# Fitting a nanobody to a charged face of an OB fold

How does a binder grip a surface where acids, bases and small greasy patches lie side by side? Burying a charge costs water contacts, so each side chain must offer something in return. That is the problem posed by the strands and loops of our target, an Ssb-like (single-stranded DNA binding) OB fold protein from a Candidatus Bathyarchaeota archaeon.

Target sequence: MPTPQPLEQERYQKKQQIDNLRFGMKGIDVKAKIVEVPPIKPGITRWGTECYVSNAMIADETGSIRLSLWNKQIDKVRVGDEVELTNCSVSRFAGQPQLRLRRKSTMSVINHLQREAS

Starting nanobody: QVQLQESGGGLVQPGGSLRLSCAASGSTSSIITMGWYRQAPGKQRELVAAIISGGRTKYADSVKGRFTISRDNAKNTVYLQMNSLKPEDTAVYYCTAELLGERGDYWGQGTQVTVSS

Modelled complex:
Amino acid sequence: MPTPQPLEQERYQKKQQIDNLRFGMKGIDVKAKIVEVPPIKPGITRWGTECYVSNAMIADETGSIRLSLWNKQIDKVRVGDEVELTNCSVSRFAGQPQLRLRRKSTMSVINHLQREAS
Amino acid sequence: QVQLQESGGGLVQPGGSLRLSCAASGSTSSIITMGWYRQAPGKQRELVAAIISGGRTKYADSVKGRFTISRDNAKNTVYLQMNSLKPEDTAVYYCTAELLGERGDYWGQGTQVTVSS
Repeated sequence: MPTPQPLEQERYQKKQQIDNLRFGMKGIDVKAKIVEVPPIKPGITRWGTECYVSNAMIADETGSIRLSLWNKQIDKVRVGDEVELTNCSVSRFAGQPQLRLRRKSTMSVINHLQREAS
Repeated sequence: QVQLQESGGGLVQPGGSLRLSCAASGSTSSIITMGWYRQAPGKQRELVAAIISGGRTKYADSVKGRFTISRDNAKNTVYLQMNSLKPEDTAVYYCTAELLGERGDYWGQGTQVTVSS
């Protein structure tokens, strides 16, 4: 017996361009550059633990999207860094779409060769 | 790689206007941000305006309401419309481009803007 075609898996390719991201998408991979990292905001979780959040902005050649960074994630990036994100989801915060890192997500800074000025 | 060519600088009286242009050539499909920095004598380089993929714009506080950045994607050209110019806008203006897949920014040679009576 042939297995059913995995059409839904084909529609969720690992790498997505930002202008293709839609509310509710899961398991997506994005390569983008950090274009904004606002000052961190301290907070307390509902369990009473300290946390820090920055609502960064990332962009590729097609668009930009907010990325919420928490705690040590904030320290891993600077404006201008290119990051590769895996297993992210698109959620809504305050009526706007945002990209979220989940527990199984990864964020890696891509090290490109530094180009000398001409 | 990308080459940036600026034009439109010059001498203008206070209250006047100038439009700067910056044409990008080369591997332009990877550009995510284009913008303008300026540097006055004895001062640090500062961001003036930037336009990001998808159309989001950023401006320095000192130019908000007076300067407008725009981009013609078909021509890979960014424009800076500078209105209500003041002597403190006098500087060398540099076009910049930021690419996905490359570290660092591309910079043009700069164009002089002088606002003086």

All structures and binding effects here are computed, and none is measured in a laboratory. Numbering is sequential along each chain and follows no antibody scheme.

The binder's three recognition loops all reach the target. In CDR1, I32 rests against target K33, D60 and E61. CDR2 covers target V35 and M57, while CDR3 forms backbone hydrogen bonds to target K33 and E82. Each step makes swaps in the running best, initially this starting nanobody.

## CDR3 and the flanking loops

What happens in CDR3 with L to R at position 99 and L to Y at position 100?

Prediction: The variant binds far worse in the model, and both swaps are dropped. Binder L99 hydrogen bonds through its backbone to target K33, while L100 lies against target A32, K33, D60, E61 and E82. The variant has no reliable placement, so its contacts are unknown. Arginine may repel K33, or the tyrosine hydroxyl may be hard to bury.

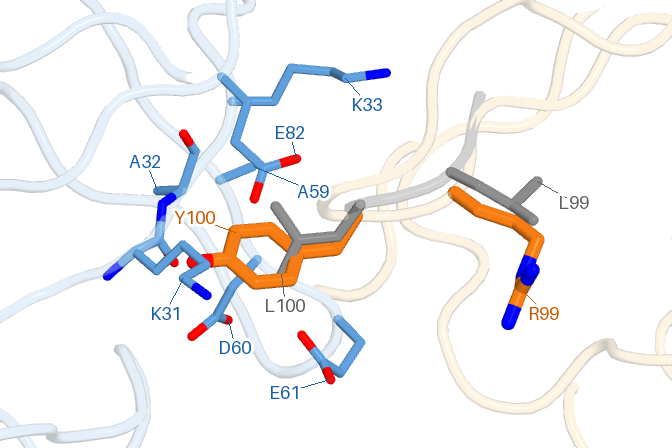
Swaps L to R at 99 and L to Y at 100 are overlaid on the earlier pose near target K33, E61 and E82, with old side chains gray, new ones orange and target residues blue. Throughout, dashed lines are the polar contacts of just the one model drawn; the discussion ignores those that don't recur across predictions.

Can two glycines take side chains, with G to L at position 54 and G to N at position 101?

Prediction: The modelled interaction gets much weaker, with no settled pose, so the glycines stay. In CDR2, G54 grazes target T62 and G63. In CDR3, the G101 backbone hydrogen bonds to target E82 and H112. Either site may need glycine's small size or backbone freedom.

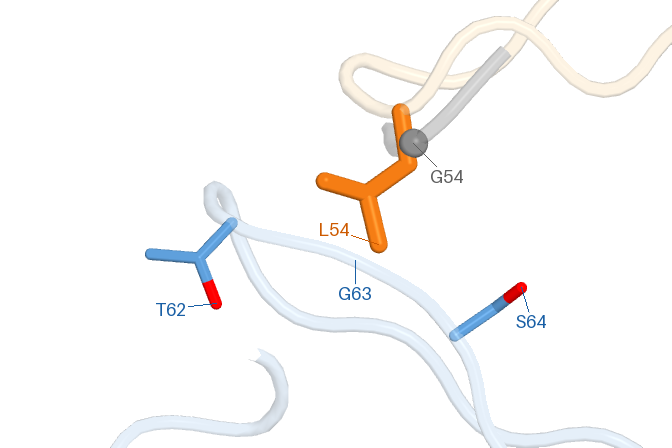
G to L at position 54 is overlaid beside target T62, G63 and S64.

What about S to K at position 29, in CDR1, with L to V at position 100?

Prediction: Predicted binding is sharply reduced, and neither swap is kept. Binder S29 only skims target E61, whereas L100 is well surrounded. The shorter valine might leave a gap, but the new complex is too uncertain to show this, and lysine may share the blame.

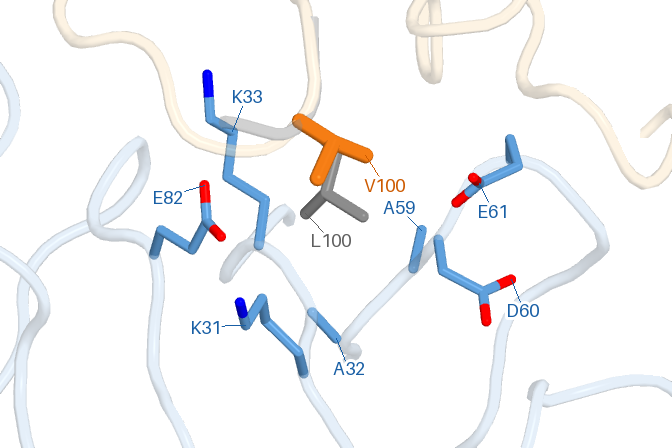
L to V at position 100 is overlaid among target A32, K33, E61 and E82.

Suppose two arginines go, with R to F at position 56 and R to P at position 103?

Prediction: This design is expected to bind far worse and is set aside. Binder R56 leans on target M57, while R103 hydrogen bonds to target N111 and touches Q114. No dependable arrangement replaces these contacts. Losing positive charge near an acidic surface could hurt, as could proline's constraint on CDR3.

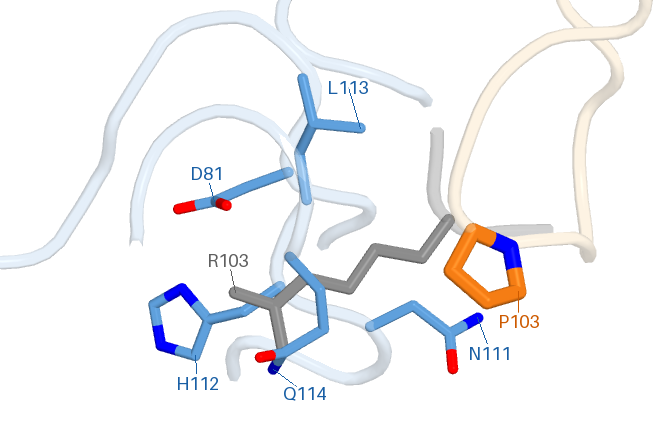
R to P at position 103 appears beside target N111, H112 and Q114.

How do aromatic rings fare, with I to F at position 31 and R to Y at position 103?

Prediction: Modelled binding falls steeply, and the running best stands. Binder I31, in CDR1, hardly reaches target E61. Tyrosine may fail to reproduce the R103 hydrogen bond to target N111, though without a trustworthy pose neither ring can be singled out.

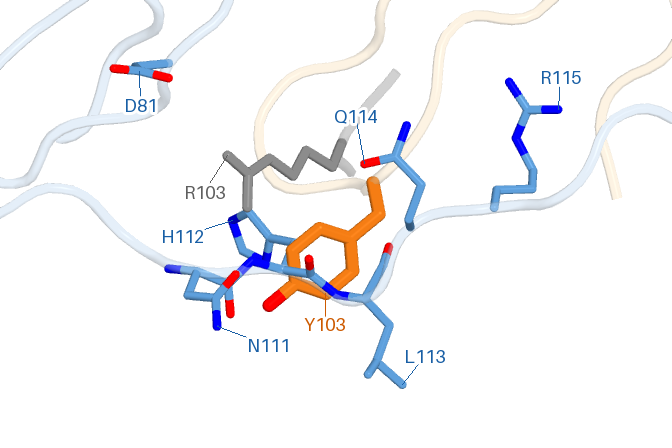
R to Y at position 103 is overlaid near target N111, Q114 and R115.

What follows from L to D at position 100 and E to T at position 102?

Prediction: The computed interaction is much weaker, and the pair is discarded. Aspartate would put a negative charge where leucine meets target D60, E61 and E82, making repulsion plausible. Binder E102 makes a backbone hydrogen bond to target K33. Threonine could in principle keep it, but the variant's placement is unresolved.

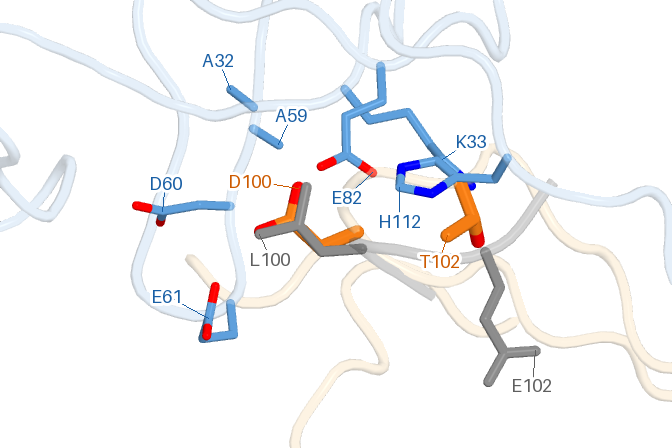
L to D at 100 and E to T at 102 are overlaid near target K33, D60, E61 and E82.

Does G to L at position 54 behave differently alongside G to T at position 101?

Prediction: Predicted binding is again greatly reduced, with no clear docking, and the glycines remain. Threonine could disturb the backbone bonds from position 101 to target E82 and H112. However, both glycine pairs include L54, which alone might explain both losses.

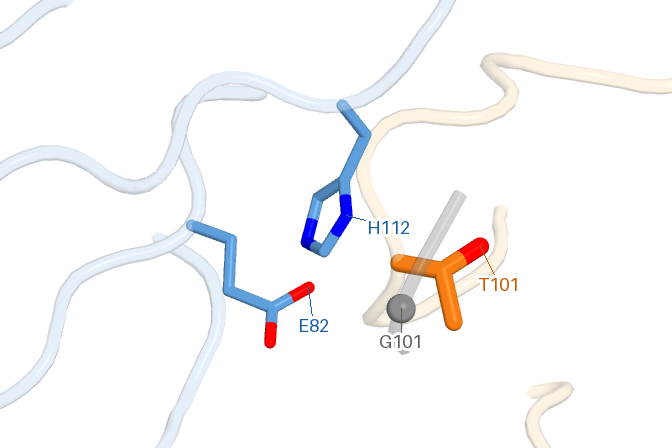
G to T at position 101 is overlaid next to target E82 and H112.

What if we combine S to F at position 29 with G to T at position 54?

Prediction: The nanobody is predicted to bind far worse, so we keep neither. The original residues only brush the target's E61 to G63 stretch, and the variant cannot be placed reliably. Such light contacts do not explain the loss, although larger groups might crowd the binder's loops.

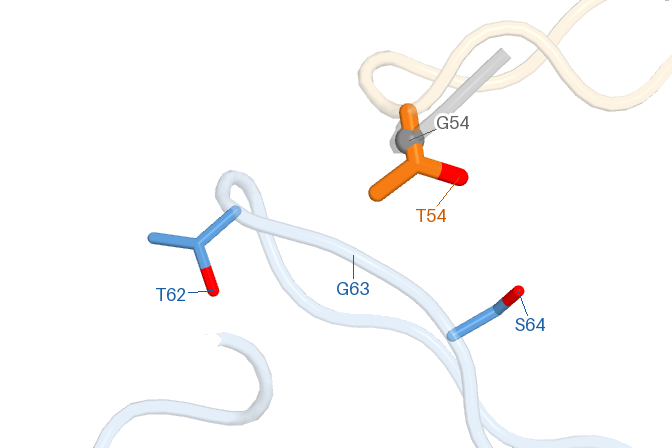
G to T at position 54 is overlaid by target T62, G63 and S64.

## Around the target's D60 to S64 turn

How does the interface respond to S to I at position 53, in CDR2, and L to F at position 100?

Prediction: The modelled interaction gets stronger, and both swaps enter the running best. Binder S53 hydrogen bonds to the backbone of target D60 and E61. Isoleucine gives up those bonds, lies along target E61, T62 and G63, and gains a backbone hydrogen bond to S64. F100 keeps most of leucine's neighbors, trading target K33 for K31. Both may cover more of the carbon surface that even charged residues offer, but their contributions cannot be separated.

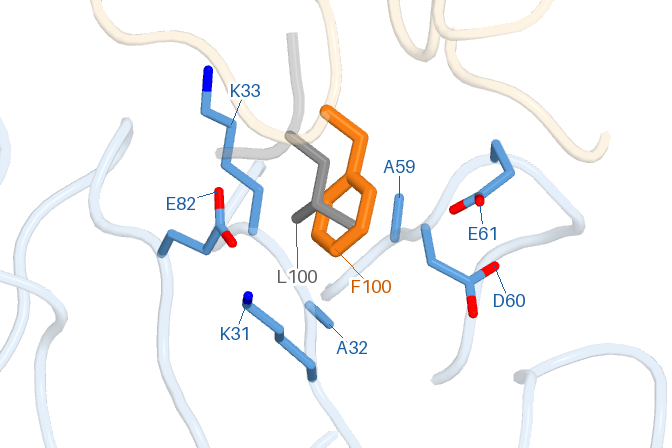
L to F at position 100 is shown among target K31, A32, D60, E61 and E82.

Next, what comes of I to V at position 32 and K to I at position 58?

Prediction: Predicted binding is improved, and both are carried forward. In CDR1, V32 keeps contact with target A59 and D60 but releases K33. In CDR2, I58 settles against target E36, which lysine scarcely reached. Meanwhile, binder E98 loses its packing and salt bridge with target K33. A better overall fit may outweigh that loss, with either swap responsible.

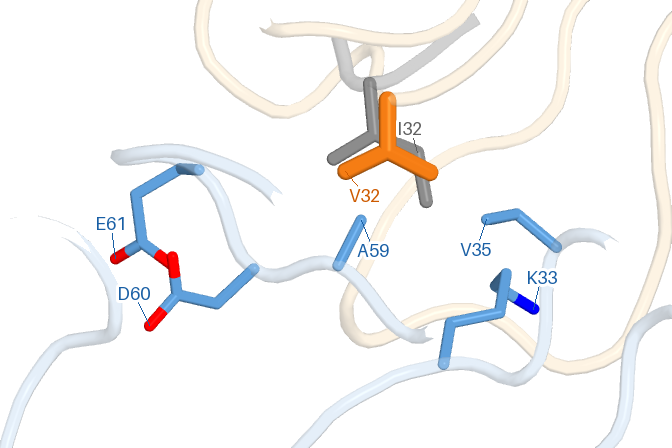
I to V at position 32 is shown with target K33, A59 and D60.

What do F to P at position 100 and R to A at position 103 do?

Prediction: Binding is expected to be far worse, and F100 and R103 stay. The swaps remove the ring lying against target K31, A32 and the nearby acids, along with the long side chain touching target N111. No credible pose emerges. Lost packing and a distorted CDR3 are both reasonable suspects.

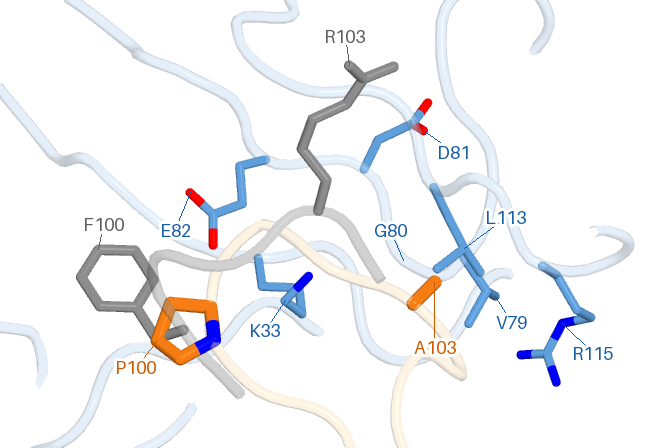
F to P at 100 and R to A at 103 are overlaid near target K33, D81 and E82.

And I to Y at position 53, together with L to I at position 99?

Prediction: The modelled interaction weakens greatly, leaving the running best as it is. Binder I53 fits along target E61 to G63 and bonds to S64, while L99 now only grazes target K33 and E82. Tyrosine may be too bulky for the turn, though the pose is uncertain and I99 could contribute.

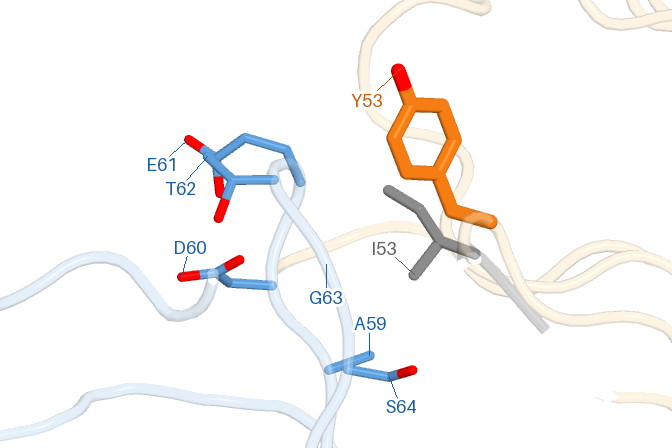
I to Y at position 53 is overlaid along target A59 to S64.

## The K33 to E36 strand and the rim

What does a single CDR3 swap, E to S at position 98, change?

Prediction: This variant is predicted to bind better and becomes the running best. Already without its salt bridge, E98 only brushes target K33, I34, V35 and V79. Serine makes no persistent target contact, so new contacts do not explain the gain. It may spare the cost of partly burying an unpaired charge.

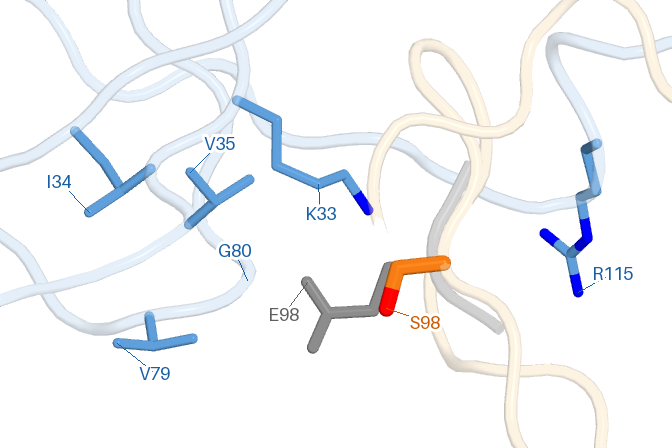
E to S at position 98 is shown near target K33, I34, V35 and V79.

What happens in CDR2 with R to P at position 56?

Prediction: Predicted binding is reduced, and arginine is retained. Binder R56 now lies against target E36, M57 and R66, forming a salt bridge with E36 despite the nearby positive charge of R66. Proline keeps only M57. Binder residues 53 to 55 gain backbone hydrogen bonds to target S64, but these apparently cannot repay the lost reach and charge pairing.

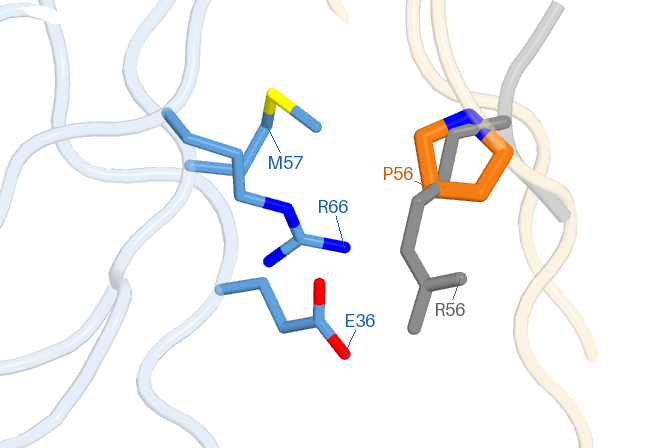
R to P at position 56 is shown with target E36, M57 and R66.

Does the kind of positive group matter, as in R to K at position 103?

Prediction: Predicted binding is essentially unchanged, and R103 stays. Both side chains rest on target H112, suggesting that either long, basic residue serves here.

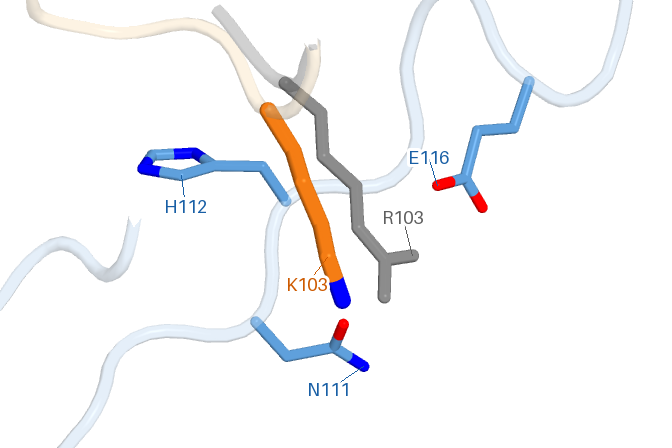
R to K at position 103 appears beside target N111, H112 and E116.

What about S to G at position 30 with L to V at position 99?

Prediction: The modelled interaction is about as strong as before, and neither swap is adopted. Position 30, in CDR1, skims target E61 either way. V99 loses the backbone bond to target K33 and binder R103 leaves target H112, while binder S98 gains contact with K33. These shifts may roughly cancel.

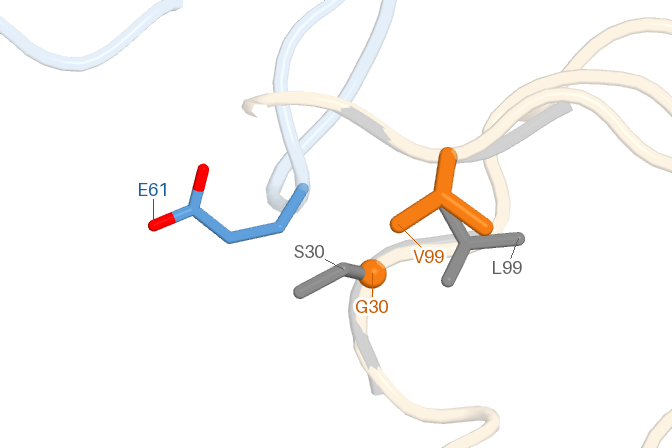
S to G at 30 and L to V at 99 are shown with target E61.

## The whole interface

The overall best carries V32, I53, I58, S98 and F100, and is predicted to bind far better than the starting nanobody, with a confidently modelled interface.

Its sequence: QVQLQESGGGLVQPGGSLRLSCAASGSTSSIVTMGWYRQAPGKQRELVAAIIIGGRTIYADSVKGRFTISRDNAKNTVYLQMNSLKPEDTAVYYCTASLFGERGDYWGQGTQVTVSS

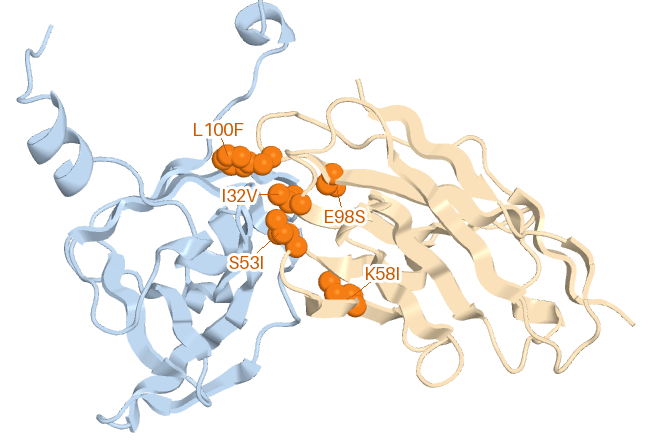
The final complex shows the target in pale blue and the binder in pale orange, with side chains that differ from the start as orange spheres.

So what does this target want? The predictions favor nonpolar packing, even against charged residues: binder F100 on target K31, A32 and the neighboring acids, I53 along E61 to G63, V32 on A59 and D60, I52 on V35 and M57, and I58 on E36. The new residues among these arrived in pairs, so individual credit remains open. The binder's backbone at 99, 101 and 102 supplies hydrogen bonds to target K33 and E82.

They also favor charge where it has a partner, as binder R56 does in target E36, and a small neutral residue at 98. Arginine or lysine serves at 103. They argue against proline at 56 and, less certainly because the evidence comes from paired swaps, against enlarging G54 or G101, placing tyrosine at 53, or putting a short, acidic or hydroxyl-bearing side chain at 100.